User: How does a small protein grip an exposed β-strand, whose backbone needs hydrogen-bond partners and whose side chains mix greasy with polar? My target is an acyl-CoA thioesterase from Amycolatopsis.

Target sequence: MEAPALQAPIRPDSSLSRRDRYPLWHDVPTRYGDLDPLGHVNNVAITRLYEEARVLFEQTLRQRHAFRPARGMLVQLNVHYLGETRYPEPVQIGTGIKRLGRASYTLAQAMYQGGRCVGVSDATVAHVPADGPGPLPDDFRSALETALLR

Starting 64-residue minibinder: MEELYKERKEEYEKILRKEFKDIDDMTAVYKEINGQPFVVFTIKFSDGTMSVHPFNILMGGYLD

Predicted structure:
Amino acid sequence: MEAPALQAPIRPDSSLSRRDRYPLWHDVPTRYGDLDPLGHVNNVAITRLYEEARVLFEQTLRQRHAFRPARGMLVQLNVHYLGETRYPEPVQIGTGIKRLGRASYTLAQAMYQGGRCVGVSDATVAHVPADGPGPLPDDFRSALETALLR
Amino acid sequence: MEELYKERKEEYEKILRKEFKDIDDMTAVYKEINGQPFVVFTIKFSDGTMSVHPFNILMGGYLD
């Protein structure tokens, strides 16, 4: 807990904003078309930036590990907006595995811009083969285990 | 679906209010995301920060 007396409280788990928790980082560009009328990247666009980083995270794992493609289904998402995101600077998004369940997993993410954490997020994804949710395949689980949140 | 949505919305609202003590405002809307039904909560906190929490109303029972 590192909330100084002169700063707003950090939500939810303050350790999720720490850069050193995240094993993988991806740069994601901001876009002019994503700005709200006040000139900041709108909250819907912020969610898309996190999603893009999740896609890039999986691509990085596939470059490093053999596993069969499997489509997951988003079960739950939590997005916390801690600071304003600006254009045209890119954001840097760290991603790591927060939880590995039997049939689902949770990724945690931190978004940085200009050296400052502007938000944190987590996403829970279920493994849903054609006949309903089932256990994570062993090859996929093994790949996810190489990228656990520190 | 309308009845399930109302039930899940109530359930998830209770969870969120238990989790967070400093809620200044909370709203919920129904939204389809990739063809799946979600209840989406938006929370404004007393310190001026905010969060958004989509919950898939069909998938809550399939985890772990």
């Amino acid at each position: 807990m590192e909330a100084p007396a002169l700063q707003a409280p950090i939500r939810p788990d303050s350790s999720l904003s720490r850069r050193d928790r995240y094993p993988l980082w991806h740069d994601v560009p901001t876009r002019y078309g994503d700005l709200d009328p006040l000139g900041h990247v709108n909250n819907v666009a912020i969610t898309r930036l996190y999603e893009e980083a999740r896609v890039l995270f999986e691509q990085t794992l596939r470059q490093r590990h053999a596993f069969r493609p499997a489509r997951g289904m988003l079960v739950q998402l939590n997005v916390h907006y801690l600071g304003e995101t600006r254009y045209p600077e890119p954001v840097q998004i760290g991603t790591g595995i927060k939880r590995l369940g039997r049939a689902s997993y949770t990724l945690a993410q931190a978004m940085y811009q200009g050296g400052r954490c502007v938000g944190v997020s987590d996403a829970t994804v279920a493994h849903v083969p054609a006949d309903g949710p089932g256990p994570l395949p062993d090859d996929f689980r093994s790949a996810l285990e190489t990228a656990l949140l520190r | 679906m309308e009845e399930l949505y109302k039930e899940r919305k109530e359930e998830y609202e209770k969870i969120l209010r238990k989790e967070f003590k400093d809620i200044d405002d909370m709203t919920a809307v129904y939204k389809e995301i990739n063809g799946q039904p979600f209840v989406v909560f938006t929370i404004k906190f007393s310190d001026g920060t905010m969060s958004v929490h989509p919950f898939n109303i069909l998938m809550g029972g399939y985890l772990d």

Expert: The binder lays its third strand alongside target Val75 to Tyr81, pairing backbone with backbone, while neighbouring side chains and its tail add contacts. All structures and binding effects here are computed, not measured.

User: In the first round, what do the binder replacements Asp22Leu, Phe55Glu and Tyr62His do to the strength of the complex?

Expert: They are predicted to weaken it greatly, leaving no reliable pose. Loop residue Asp22 has no lasting target contact, but Phe55, on the pairing strand, rests against target Gln76, and Tyr62, in the tail, against target Pro133. Giving up those broad rings may cost packing, though no single replacement can be blamed.

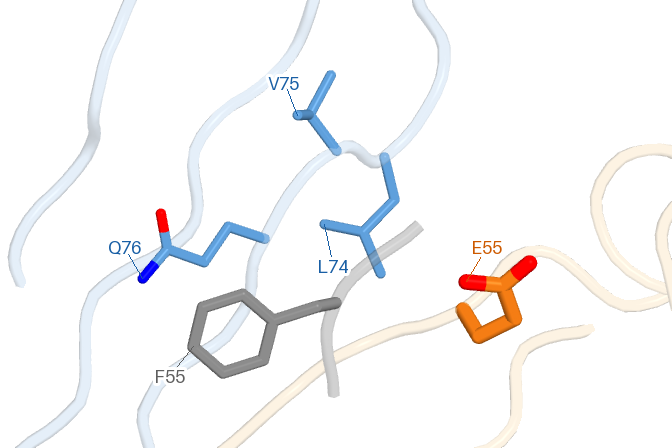
Phe55Glu is overlaid on the earlier pose near target Leu74, Val75 and Gln76, with the old side chain gray, the new orange and the target's residues blue. Each close-up shows one of several predicted models, with close polar atoms joined by dashes; the text follows the consensus of the predictions, so the two can differ.

User: How does Tyr62Arg alone affect recognition of the target?

Expert: Predicted recognition suffers badly, and the binder's placement becomes uncertain. Aromatic rings stack well on proline, so a flexible, charged arginine is probably a poor substitute beside target Pro133.

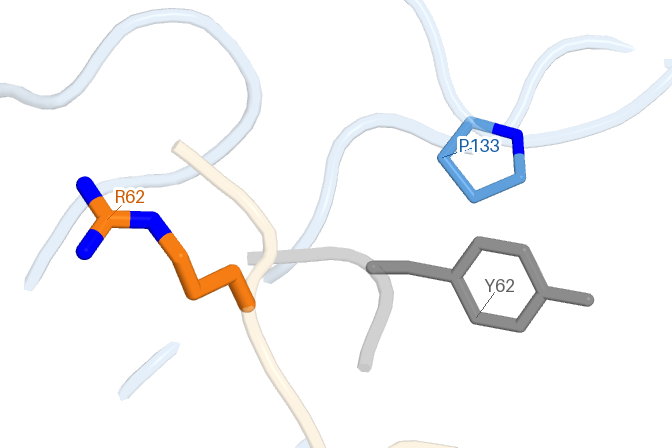
Tyr62Arg is overlaid on the earlier pose beside target Pro133.

User: Do Ser51Asn, Val52Ile and Met59Pro reduce the binder's hold?

Expert: Yes, the modelled hold falls sharply, with no dependable pose. In the original strand, Ser51 lies against target His80, while Val52 pairs with target Val79 and touches Tyr81. Met59, in the following loop, covers target Met73 and Val75. Larger strand residues might crowd the pairing, and proline lacks methionine's reach, but these effects cannot be separated.

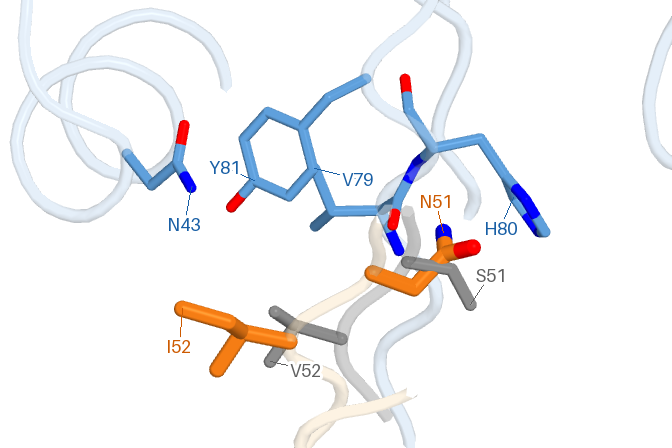
Ser51Asn and Val52Ile are overlaid on the earlier pose near target Val79, His80 and Tyr81.

User: Is Ser51Ala likely to reinforce the interaction?

Expert: No, it is expected to undermine it severely, and no convincing complex forms. Alanine only removes the hydroxyl beside target His80, so crowding is not the problem. That polar group may matter, although the serine shows no hydrogen bond to the target.

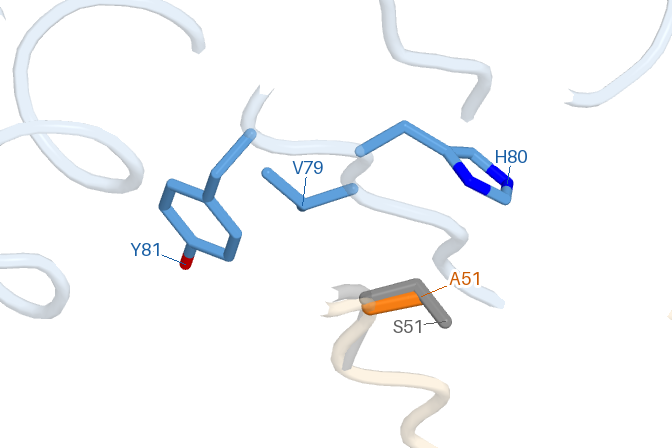
Ser51Ala is overlaid on the earlier pose near target Val79, His80 and Tyr81.

User: Against the best design so far, still the original, does Phe38Leu improve binding?

Expert: No, predicted binding declines steeply, and the pose becomes unreliable. Phe38 reaches from the binder's second strand to target Leu74. Leucine is also greasy, so the ring's size and flatness seem to count.

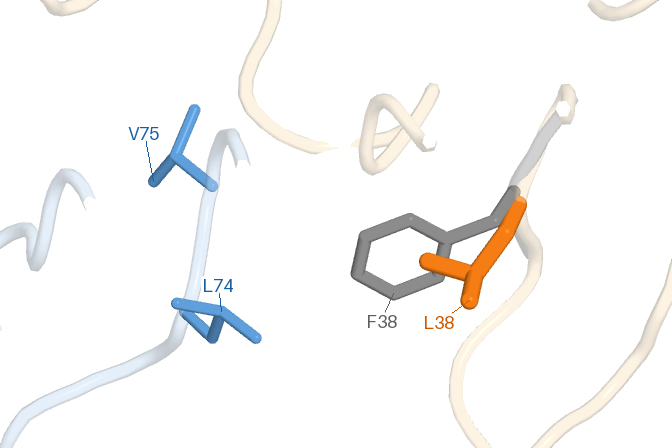
Phe38Leu is shown with target Leu74 and Val75.

User: Does Val52Thr make the association less stable?

Expert: No, the computed association becomes much more stable, and this is now the best design so far. Threonine has valine's branched shape and keeps both the backbone pairing with target Val79 and the packing against Tyr81. It also hydrogen-bonds to Tyr81, which plausibly helps in this design.

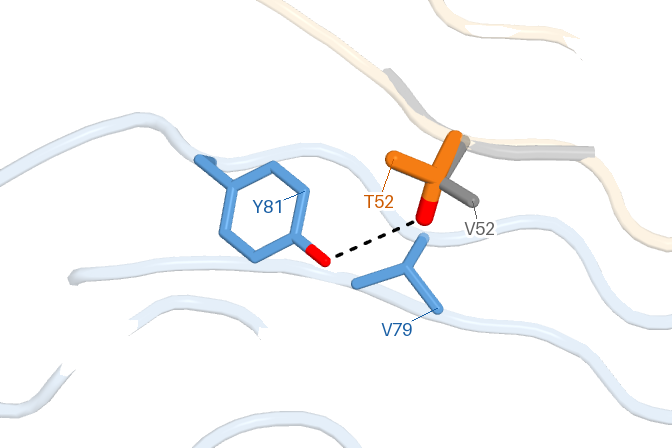
Val52Thr is shown with target Val79 and Tyr81.

User: With Thr52 carried forward, what do Asp22Glu, Phe45Met and Met59Glu do to the complex's strength?

Expert: They weaken it greatly in the prediction, and no trustworthy pose remains. In the Thr52 design, Asp22 forms a salt bridge with target Arg11, and Phe45, on the second strand, leans on that same arginine. Both are altered, while Glu59 brings charge to a position facing greasy target Met73 and Val75. That mismatch is a plausible cause, but it is not isolated.

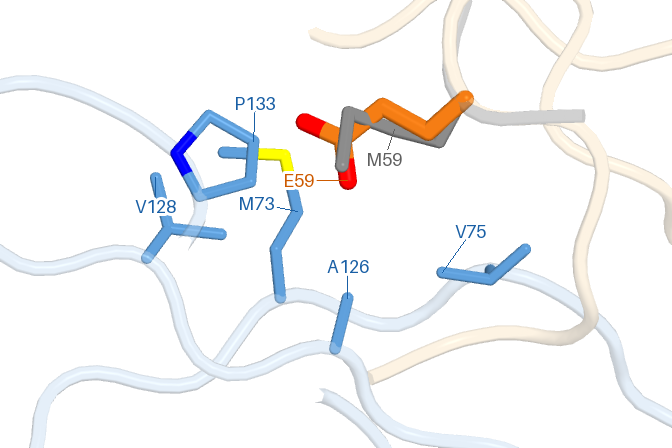
Met59Glu is overlaid on the earlier pose near target Met73, Val75 and Pro133.

User: What happens to recognition with Phe45Asp, Pro54Ser and Asp64Leu?

Expert: Predicted recognition improves, so all three join Thr52 in the best design so far. Asp45 trades packing on target Arg11 for a salt bridge, which suits that positive side chain. Ser54 keeps the backbone bond to target Leu77 but loses proline's packing there.

At the tail's end, Leu64 gives up the salt bridge to target Arg99 and the contacts with Gly101 to Ala103, and bonds to Ser104 through its backbone. Binder Leu16 and His53 now touch target Ile10, while Tyr62 leaves Pro133. The gain belongs to the set as a whole.

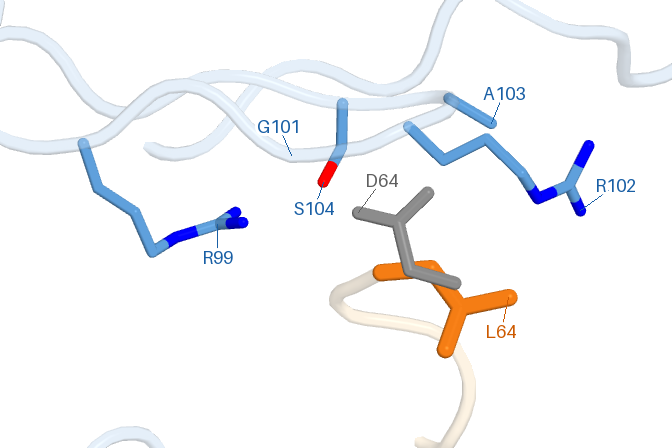
Asp64Leu is shown with target Arg99 and Gly101 to Ser104.

User: Does Leu64Gln loosen the hold of that design?

Expert: No, the predicted hold is about the same, so Leu64 stays. Glutamine swaps the Ser104 bond for backbone bonds with target Arg102 and Ala103. Binder Tyr62 settles against target Ala126 and Pro133, while Tyr12 loses target Leu6. Both residues at 64 bond through their backbone, which may explain the tolerance.

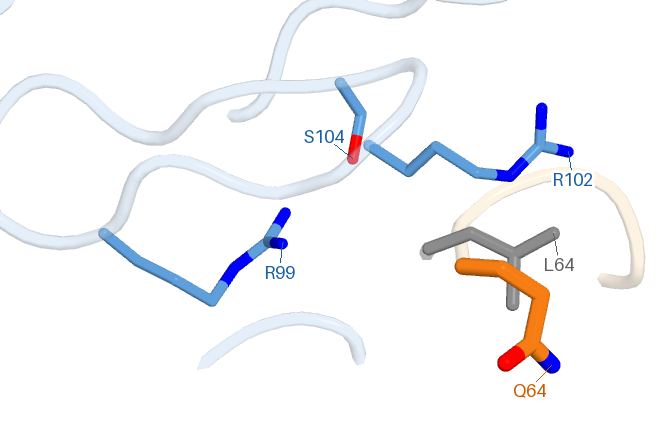
Leu64Gln is shown with target Arg99, Arg102 and Ser104.

User: Are Phe20Asn, Asp45Asn and Leu58Phe likely to reinforce the interaction?

Expert: No, they are expected to undermine it heavily. Loop residue Phe20 now covers target Ile10 and Arg11, whereas asparagine only grazes Pro9 and Arg11. Neutral Asn45 loses the salt bridge, and loop position 58 makes no lasting contact with either side chain. Losing both packing and charge around Arg11 is the likeliest explanation.

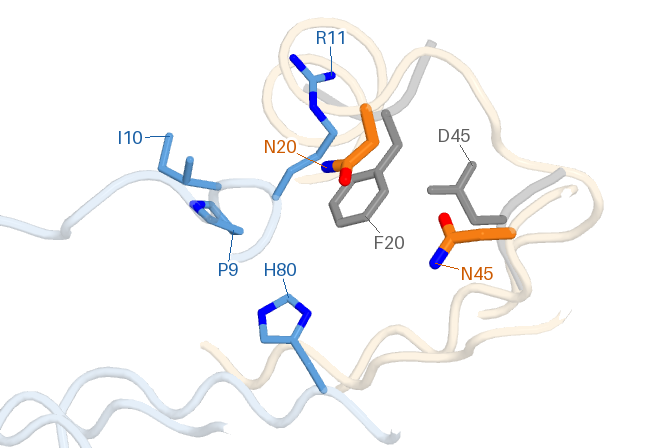
Phe20Asn and Asp45Asn are shown with target Pro9, Ile10, Arg11 and His80.

User: Do Thr52Trp, His53Leu and Asn56Met bind better than the best design so far?

Expert: No, computed binding drops a long way. Trp52 lies against target Leu77 and Val79 instead of Tyr81. Leu53 still touches target Asn78, but loses histidine's hydrogen bond to it and the contact with Ile10. Met56 adds packing on target Met73 but drops asparagine's bond to the Leu74 backbone.

Binder Phe38 also slides from Leu74 to Val75, and Ser51 gains a bond to His80. Backbone pairing survives, suggesting that greasy bulk substitutes poorly for this strand's polar side chains, taken together.

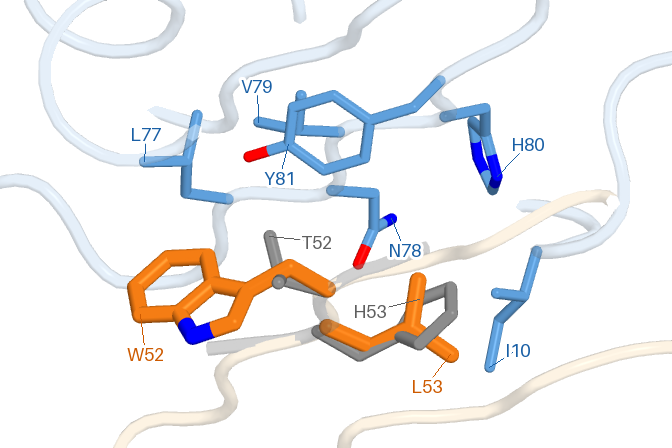
Thr52Trp and His53Leu are shown with target Ile10 and Leu77 to Tyr81.

User: Does Gly61Met destabilise the association?

Expert: No, modelled stability is about the same, and glycine stays. This tail position brushes target Pro4 and Ala5 as glycine, and only Ala5 as methionine, so the added side chain apparently finds little to grip.

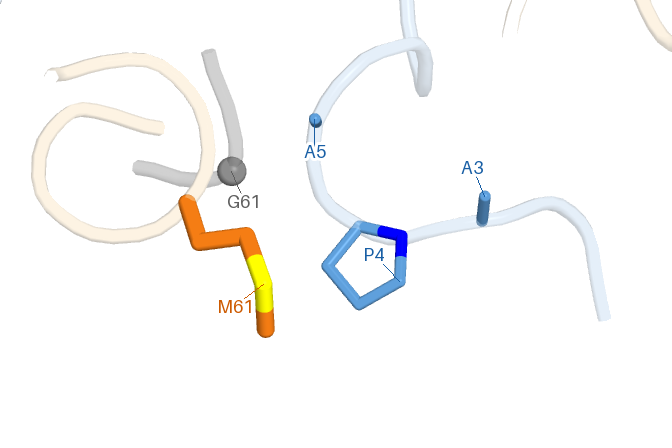
Gly61Met is shown with target Ala3, Pro4 and Ala5.

User: What does Ser51Ile do to the strength of the complex?

Expert: It is predicted to weaken it drastically, leaving no credible pose. Serine's place against target His80 has now gone to alanine, to isoleucine and, with other replacements, to asparagine, each with a large loss. The position seems to need both small size and a hydroxyl.

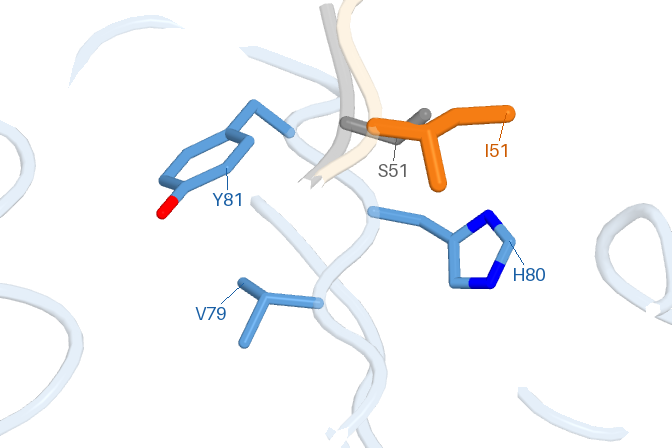
Ser51Ile is overlaid on the earlier pose near target Val79, His80 and Tyr81.

User: How do Glu11Gln, Tyr12Phe and Thr52Val affect recognition?

Expert: Predicted recognition looks essentially the same, and none is kept. In the binder's first helix, both new residues still touch target Pro4, though Phe12 loses Leu6. Val52 keeps its pairing and packing without the hydrogen bond to target Tyr81, and Leu64 gains contact with target Val75.

So that bond is not indispensable, despite threonine's earlier large gain. Other replacements may compensate, but the contacts do not settle it.

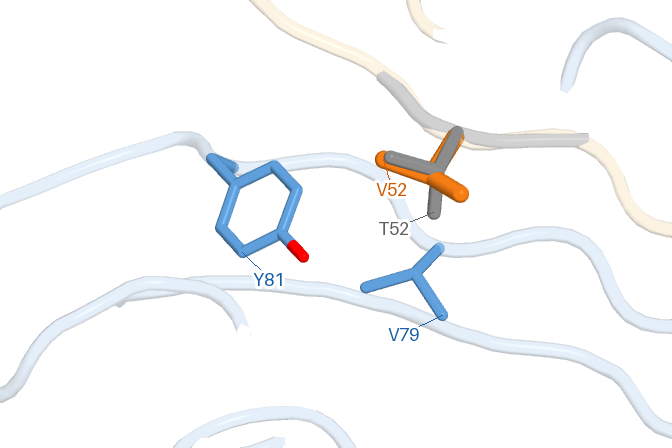
Thr52Val is shown with target Val79 and Tyr81.

User: Do Phe55Leu, Asn56Gln and Leu58Met reduce the hold?

Expert: Yes, the predicted hold is reduced, and the binder shifts. Phe55 spans target Leu6 and Gln76, but leucine reaches only Gln76. Gln56 keeps its pairing with target Val75 and touches Met73, yet loses the bond to Leu74, perhaps through its extra length.

Met58 picks up target Pro4, and Phe38 gains Val75. Binder Leu16 moves to target Pro9, and both it and His53 leave Ile10. The new contacts apparently do not repay the losses.

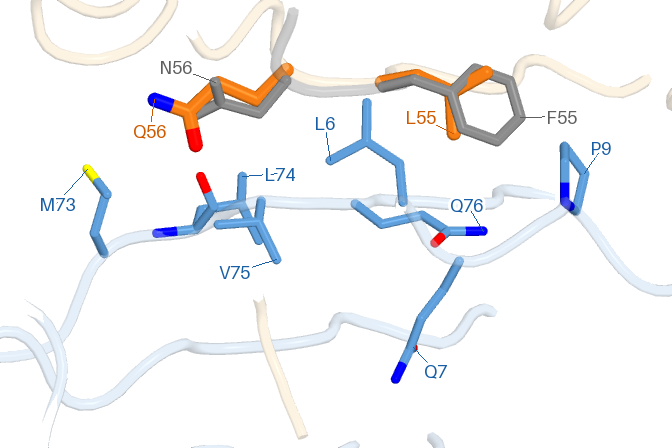
Phe55Leu and Asn56Gln are shown with target Leu6 and Met73 to Gln76.

User: Are Glu19Tyr, Asp45Pro and Phe55Tyr likely to reinforce the interaction?

Expert: No, they are expected to undermine it. In the helix, Tyr19 exchanges glutamate's contact with target Ile10 for packing on Ala8 and Pro9 and a backbone bond to Arg11. Pro45 loses the Arg11 salt bridge, Tyr55 keeps target Gln76 but loses Leu6, and binder Leu16 leaves Ile10. Any of these losses could contribute.

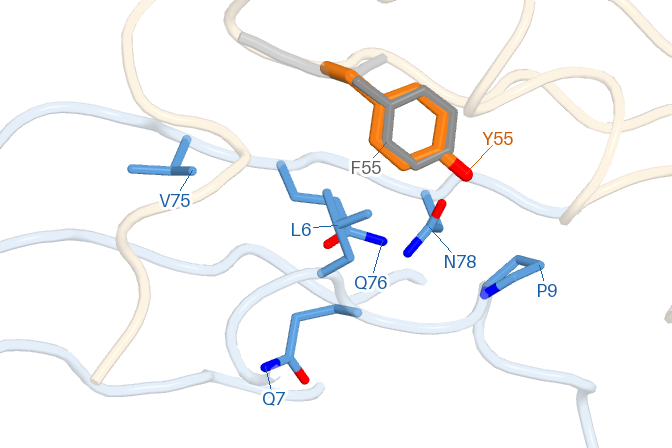
Phe55Tyr is shown with target Leu6, Gln76 and Asn78.

User: Which design comes out best overall?

Expert: The one carrying Val52Thr, Phe45Asp, Pro54Ser and Asp64Leu. It is predicted to bind far better than the start, with a confidently modelled interface.

Its sequence: MEELYKERKEEYEKILRKEFKDIDDMTAVYKEINGQPFVVFTIKDSDGTMSTHSFNILMGGYLL

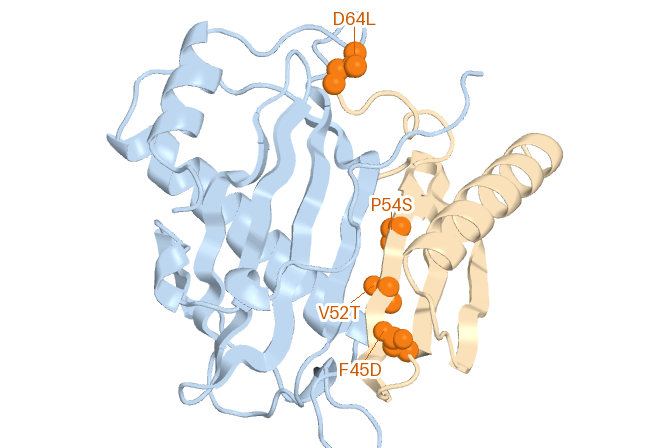
The whole final complex is shown with the target pale blue, the binder pale orange and the side chains that differ from the start as orange spheres.

User: What does this target want from a binder?

Expert: The predictions favor a strand, binder residues 50 to 56, paired with target Val75 to Tyr81. It does best with serine at 51 and a compact, branched residue at 52, threonine or, in one combination, valine. Combined replacements also support hydrogen-bonding His53 and Asn56, with Phe55 spanning target Leu6 and Gln76.

Around that strand, they favor aromatic Phe38 against target Leu74 and, at least in the starting design, tyrosine over arginine at 62. Less certainly, they favor greasy Met59 over target Met73 and Val75, Phe20 against target Ile10, and negative Asp45 opposite target Arg11. Positions 61 and 64 tolerate some change.

The things to avoid are replacing Ser51, shrinking Phe38, loading the strand's polar positions with greasy bulk, and giving up the contacts around target Leu6, Ile10 and Arg11.